Q: The target is a bacterial MIP18 family-like domain-containing protein: MKQFVPLKLDDSENHEKPVQQELPPSDAPVVDRIIANIKTVYDPEIPVDIFSLGLIYSVRFYEETKKAEVVMTLTSPGCFAAGMIPGQVEQKVLEVPEVETVHVELTFDPPWDKSMMSEAAKLELGFW

The starting antibody Fv is: VH: QVQLVESGPGRVKPSQTLSLTCTVSGDSLSIIAVKWNWIRQPAGKELEWIGRINSTGSTSYNPSLKSRVTISVDRSKNEFSLTLNSVTAADTAVYFCGRARVFRGLEYWGQGTLVTVSS VL: AIQMTQSPSTLSASVGDRVTITCRASQDINNWLAWYQQKPGKAPKLLIYDVSKLQSGVPTRFSGSGSGTEFTLTISSLQPDDFASYYCQQDYYGTTFGRGTKVEIK

Computed backbone of the complex, before any changes:
Amino acid sequence: MKQFVPLKLDDSENHEKPVQQELPPSDAPVVDRIIANIKTVYDPEIPVDIFSLGLIYSVRFYEETKKAEVVMTLTSPGCFAAGMIPGQVEQKVLEVPEVETVHVELTFDPPWDKSMMSEAAKLELGFW
Amino acid sequence: QVQLVESGPGRVKPSQTLSLTCTVSGDSLSIIAVKWNWIRQPAGKELEWIGRINSTGSTSYNPSLKSRVTISVDRSKNEFSLTLNSVTAADTAVYFCGRARVFRGLEYWGQGTLVTVSS
Amino acid sequence: AIQMTQSPSTLSASVGDRVTITCRASQDINNWLAWYQQKPGKAPKLLIYDVSKLQSGVPTRFSGSGSGTEFTLTISSLQPDDFASYYCQQDYYGTTFGRGTKVEIK
């Protein structure tokens, strides 16, 4: 995620429209499997996955060190229940076998905005 | 038409537990895009947000009240409830329930119920 | 915790007056700001959300402006129905209401 705009998956529209998320095959690129695990994390106040909310700005995996780096935000810094989300992201990223360490950076620069949500999330929440 | 109605005892003794219920009609507590709130207002004073609960049962509380507050939902009755423990005279207020769509204000309010804490 | 400073605390005005109420946040609240009207013995009524967006059914004489930490509610021509208390509310750092502005008949 360059300039910290929400990471978007081109393939989110190419699937045969699964009703719920399916995990990628075990031979998929590590970053794709990291993102799939991140998609299992939900905002506690807005029950939509954090990737569809546009909370993930960047995901990187370094082969030499087996380190993952995730840059993310929250919908607002004052969301009491959402303060647990970075820890949940860390846990889900560590479930990918190739990942030995993870660093999750929380930033509000740029601050999150409703326009960062996926089109599907906007429709589900009644935003146009 | 969405309507919210608070119910519960009008008087609670000090050190006891205040319990209120908000009955919701014209809308479902399962709507993903809304949050269900409790707010109070002592006579002649400012509004104080108590907390809220969403469609999945996730709660958020005012830090000044968090140690004493529980908000819960009963989907079968389309109700959500407030419990406030160890009350004092400072908890005397009009209590409102309210509905807010995510990223918007509190667009629906109950009429409010006065709760007096006295011996 | 965010402090919401509302001014004036009381305002005397006549029908037809232009009324301005200000609300200042102790930190930038990313425009997560709403305005409410409350009449005695009644629940508050949402007027404006996102600083300037008028809630459905609210008369167009109400408007909101501002950004960052400074926000204003304006009533362009005060009507008899507008004598009430007005509250701002931020929702970026938890939820905090201003202390209110009572608009009274002069």

A: Every structure and binding outcome discussed here is a computational prediction, not a measurement.

Q: Numbering each chain sequentially, with H: for heavy, L: for light and no prefix for the target, what do H:Arg52Lys and H:Phe103Thr do?

A: The variant underperforms the starting design, our initial reference, by a wide margin in silico. H:Arg52 forms a salt bridge with Glu45, while H:Phe103 nestles against Ile46, Trp112, Lys114, Met117 and Phe127. Lysine keeps the charge with a shorter reach, and threonine probably cannot fill the ring's space. The variant has no reliable pose, so its contacts are unknown.

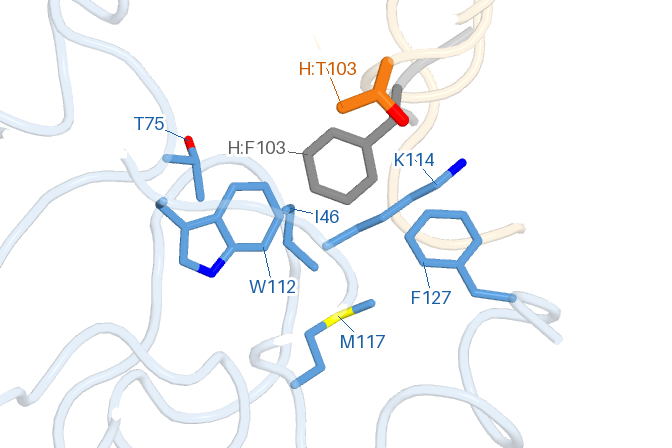
H:Phe103Thr, with the old side chain gray, the new one orange, and target residues including Ile46, Trp112 and Phe127 blue. Each close-up shows one of several predicted models, with close polar atoms joined by dashes; only those that persist from model to model count as bonds in the text.

Q: What about H:Ile32Tyr with L:Tyr92Val?

A: This pair heavily underperforms in silico. In the reference, H:Ile32 rests on Pro47 and Glu124, and L:Tyr92 lies against Ser76 and Pro77, its backbone hydrogen-bonding to Ser76 and Gly78. Tyrosine may crowd the first site and valine underfill the second, but the modelled complex is too uncertain to tell.

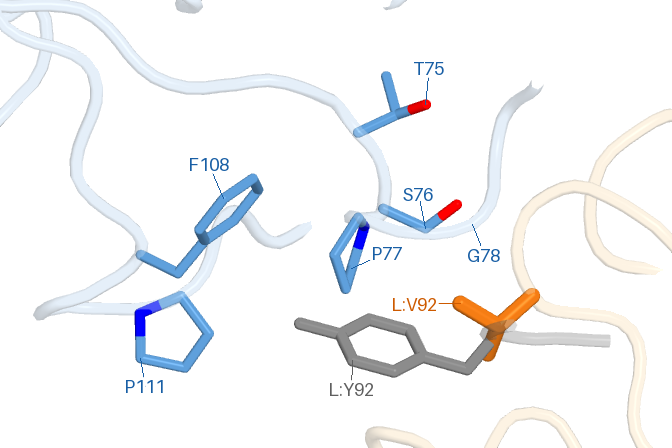
L:Tyr92Val near Ser76, Pro77 and Gly78, with the variant superimposed on the earlier pose.

Q: And H:Ala33Phe with H:Val102Leu?

A: It underperforms the reference in silico. H:Ala33 touches Leu125 and H:Val102 touches Phe127. Both replacements are larger and might overfill this hydrophobic patch, though no dependable pose emerges to support that.

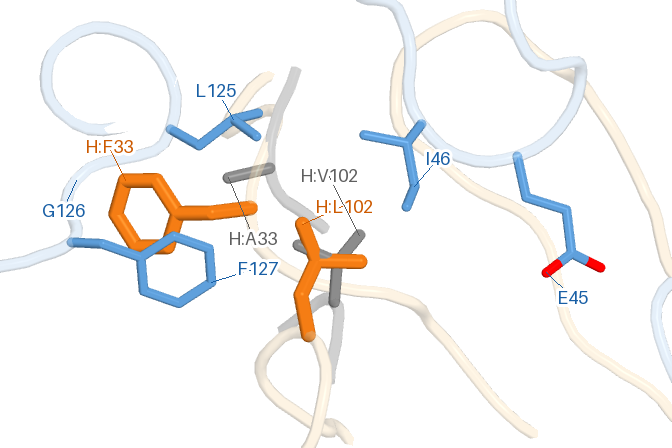
H:Val102Leu and H:Ala33Phe beside Ile46, Leu125 and Phe127.

Q: How do H:Ser58Thr and L:Asn31Asp fare?

A: Together they outperform in silico and enter the reference. H:Thr58, like serine, sits against Pro44 and hydrogen-bonds to its backbone. L:Asn31 has no consistent contact, whereas aspartate brings a negative charge near the similarly charged Asp113. H:Ser60 also loses its hydrogen bond to Glu45. These contacts do not explain the gain.

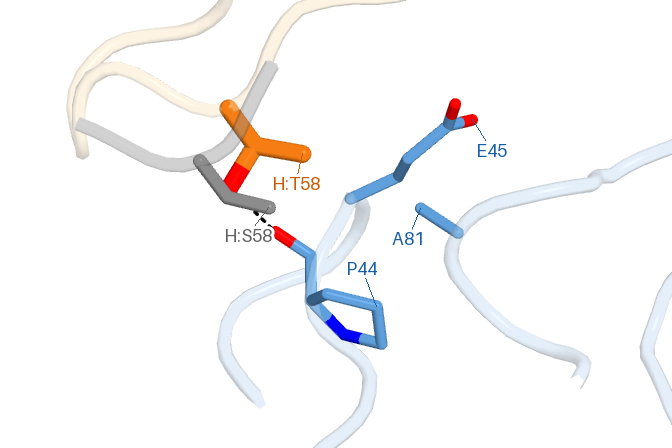
H:Ser58Thr beside Pro44, Glu45 and Ala81.

Q: What happens with H:Ile31Asn and H:Val102Ile?

A: The design outperforms the reference in silico, so both changes carry forward. Neither residue at H:31 holds a steady target contact. At H:102, the contact shifts from Phe127 with valine to Ile46 with isoleucine. The extra carbon may suit that hydrophobic neighbour, but neither change is tested alone.

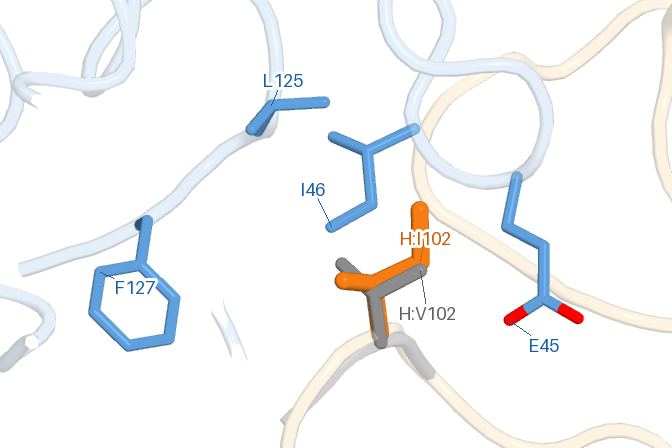
H:Val102Ile among Glu45, Ile46, Leu125 and Phe127.

Q: What comes of H:Phe103Gly with L:Ile29Val?

A: In silico, it underperforms. The reference's H:Phe103 ring contacts Ile46, Thr75, Trp112, Lys114, Met117 and Phe127, while glycine offers only a backbone hydrogen bond to Lys114. L:29 has no stable target contact either way, making the missing ring the likelier cause.

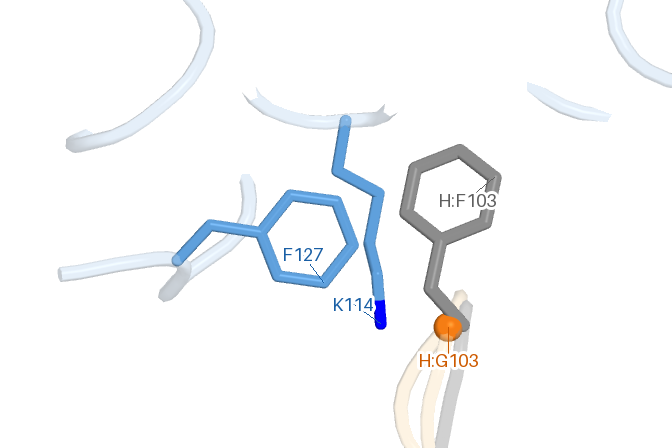
H:Phe103Gly near Lys114 and Phe127, with the old binder superimposed on the new pose.

Q: And H:Lys35Phe with L:Tyr92Ser?

A: This round underperforms in silico. H:35 trades its salt bridge with Glu45 for a nonpolar ring against that acidic residue. L:Ser92 keeps the backbone hydrogen bond to Ser76 but loses the Gly78 bond and the packing against Ser76 and Pro77. Elsewhere, L:Tyr93 gains Gly78, while H:Ile32 leaves Leu125 and H:Thr56 leaves Pro47. Either change could be responsible.

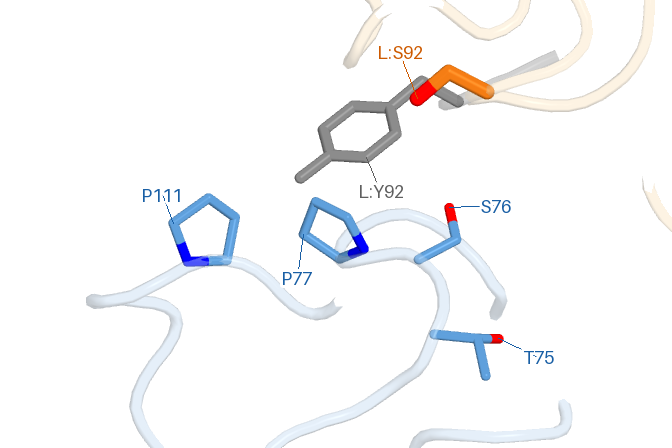
L:Tyr92Ser beside Ser76, Pro77 and Pro111.

Q: What do H:Ser60Lys and L:Tyr93Asp do?

A: They underperform the reference in silico. H:Ser60 only grazes Glu45, and lysine merely brushes it, Gly78, Cys79 and Phe80. L:93 moves from Pro77 to Gly78. Although L:Asp31 gains a salt bridge with Lys114, H:Lys35 loses its own with Glu45, L:Trp32 leaves Ser76, and L:Tyr92 loses its Gly78 bond. Aspartate is probably a poor substitute for a ring lying against proline.

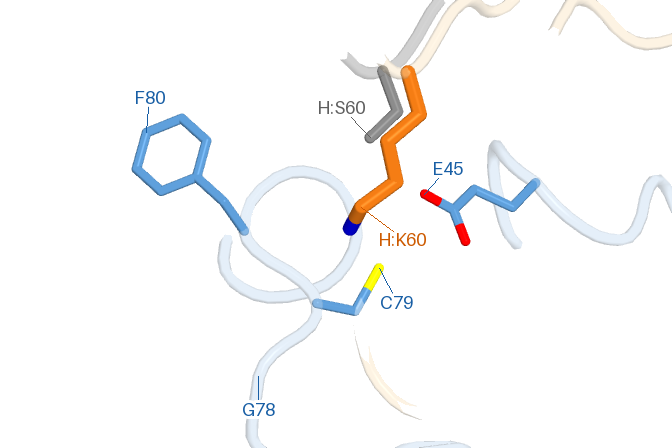
H:Ser60Lys near Glu45, Gly78, Cys79 and Phe80.

Q: How about H:Arg101Trp with H:Phe103Gly?

A: That combination underperforms severely in silico. Glycine again replaces broad packing with a backbone bond to Lys114. H:Arg101 hydrogen-bonds to the Leu125 backbone, whereas tryptophan leans on Gly126 and Phe127, and H:Ile102 now reaches Phe127 too. The drop exceeds that of H:Phe103Gly with L:Ile29Val, suggesting that arginine is useful here.

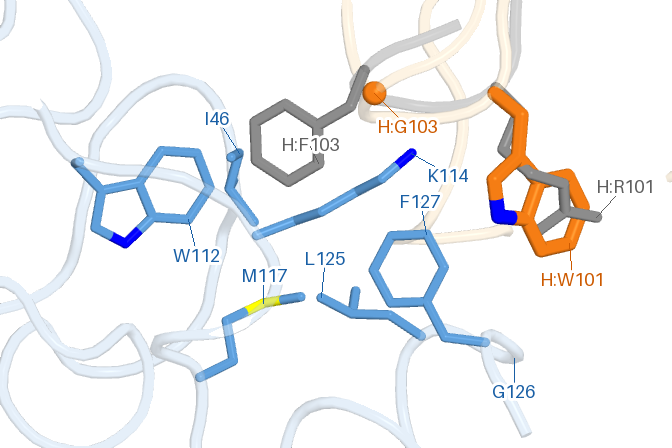
H:Phe103Gly and H:Arg101Trp with Trp112, Lys114, Leu125, Gly126 and Phe127.

Q: What follows from H:Arg104Tyr and L:Trp32Ser?

A: The variant underperforms in silico. H:Tyr104 settles against Phe127, which arginine only skims, but L:Ser32 gives up tryptophan's contacts with Thr75, Ser76 and Trp112. H:Arg101 shifts its hydrogen bond from Leu125 to Gly126, L:Asn30 gains one to the Trp112 backbone, and L:Tyr92 loses its Gly78 bond. Losing the broad indole ring plausibly outweighs the gains.

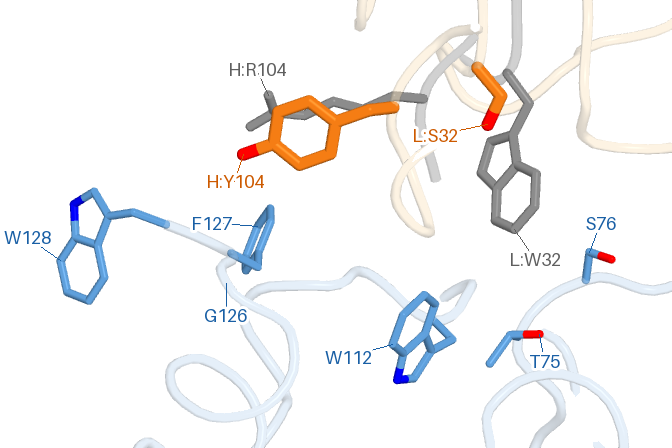
L:Trp32Ser and H:Arg104Tyr with Thr75, Ser76, Trp112 and Phe127.

Q: What if H:Phe103Gly is paired with L:Tyr92Ser?

A: It underperforms by a large margin in silico. The changes remove one ring from the patch around Trp112 and Phe127 and another from Ser76 and Pro77. The variant cannot be placed with confidence, consistent with losing two anchors at once.

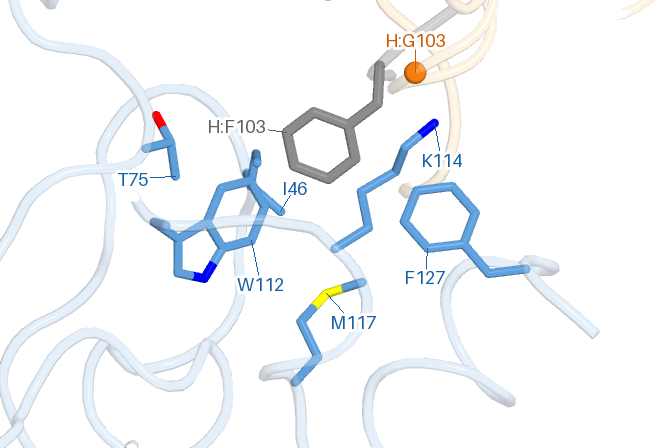
H:Phe103Gly amid Ile46, Trp112, Met117 and Phe127.

Q: And H:Ser55Tyr, L:Trp32Ser and L:Gly94Ala together?

A: In silico, the trio greatly underperforms. H:Tyr55 turns a glancing contact with Pro47 into packing, but L:Ser32 again loses Thr75, Ser76 and Trp112, and L:Ala94 lacks glycine's faint touch on Gly78. H:Ile32 also parts from Leu125, and H:Thr56 from Pro47. The missing tryptophan probably contributes, though the other changes may add to the cost.

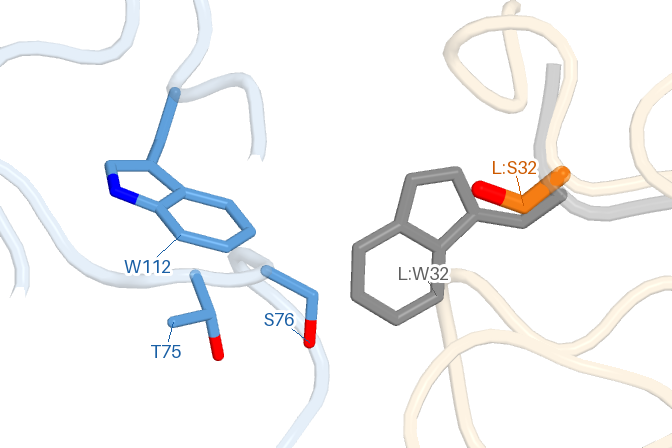
L:Trp32Ser beside Thr75, Ser76 and Trp112.

Q: How does L:Trp32Arg with L:Tyr92Ser compare?

A: It strongly underperforms the reference in silico. Arginine hydrogen-bonds to the Thr75 backbone in place of tryptophan's packing, and L:Ser92 retains only its backbone bond to Ser76. L:Asn30 gains a bond to the Trp112 backbone and L:Tyr93 reaches Gly78, but these apparently cannot replace two aromatic surfaces.

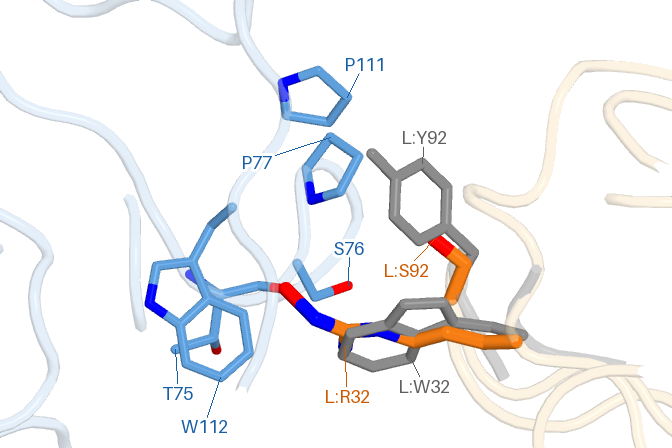
L:Tyr92Ser and L:Trp32Arg with Thr75, Ser76, Pro77 and Trp112.

Q: What about H:Lys35Gln, H:Thr58Tyr and L:Asn30Arg?

A: This design outperforms in silico and becomes the reference. Where L:Asn30 only brushes Pro111 and Trp112, arginine lies against Pro111, hydrogen-bonds to the Trp112 backbone and forms a salt bridge with Asp113. H:Tyr58 drops the hydrogen bond to Pro44 but spreads across Pro44, Glu45 and Ala81. H:Gln35 gives up the Glu45 salt bridge for a faint contact, and H:Ile32 leaves Leu125. The gains seem to outweigh these losses, though no single change can take the credit.

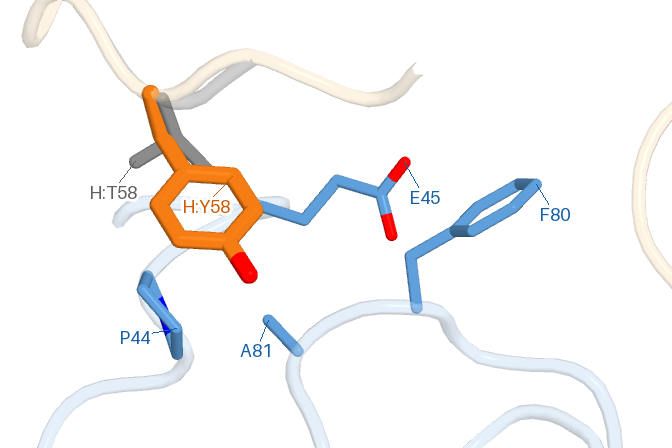
H:Thr58Tyr beside Pro44, Glu45, Phe80 and Ala81.

Q: Which design is best overall?

A: This latest reference, which far outperforms the start in silico and has a confidently predicted interface. It carries H:Ile31Asn, H:Lys35Gln, H:Ser58Tyr, H:Val102Ile, L:Asn30Arg and L:Asn31Asp.

Its sequence is: VH: QVQLVESGPGRVKPSQTLSLTCTVSGDSLSNIAVQWNWIRQPAGKELEWIGRINSTGYTSYNPSLKSRVTISVDRSKNEFSLTLNSVTAADTAVYFCGRARIFRGLEYWGQGTLVTVSS VL: AIQMTQSPSTLSASVGDRVTITCRASQDIRDWLAWYQQKPGKAPKLLIYDVSKLQSGVPTRFSGSGSGTEFTLTISSLQPDDFASYYCQQDYYGTTFGRGTKVEIK

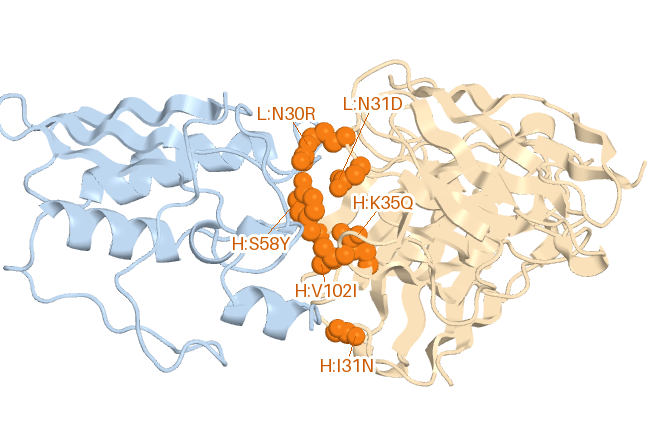
The whole final complex, with the target pale blue, the binder pale orange and side chains that differ from the start as orange spheres.

Q: What does this target want from a binder?

A: The predictions favor an aromatic core: H:Phe103 in the largely hydrophobic patch around Ile46, Trp112, Met117 and Phe127, with L:Trp32, L:Tyr92 and L:Tyr93 along the loop from Thr75 to Gly78.

Around it, they favor matched polar partners: H:Arg52 for Glu45, L:Asp50 for Lys114, L:Arg30 for Asp113, and H:Asn54 and H:Arg101 for the target's backbone. The best design also has tyrosine at H:58 over Pro44 and isoleucine at H:102 against Ile46, and it manages without the H:Lys35 salt bridge.

They disfavor replacing the core rings with small or charged side chains, even when new contacts appear elsewhere, and, less certainly, putting bulky rings at H:32 or H:33. Because every round combines changes, each preference for a single position remains an inference.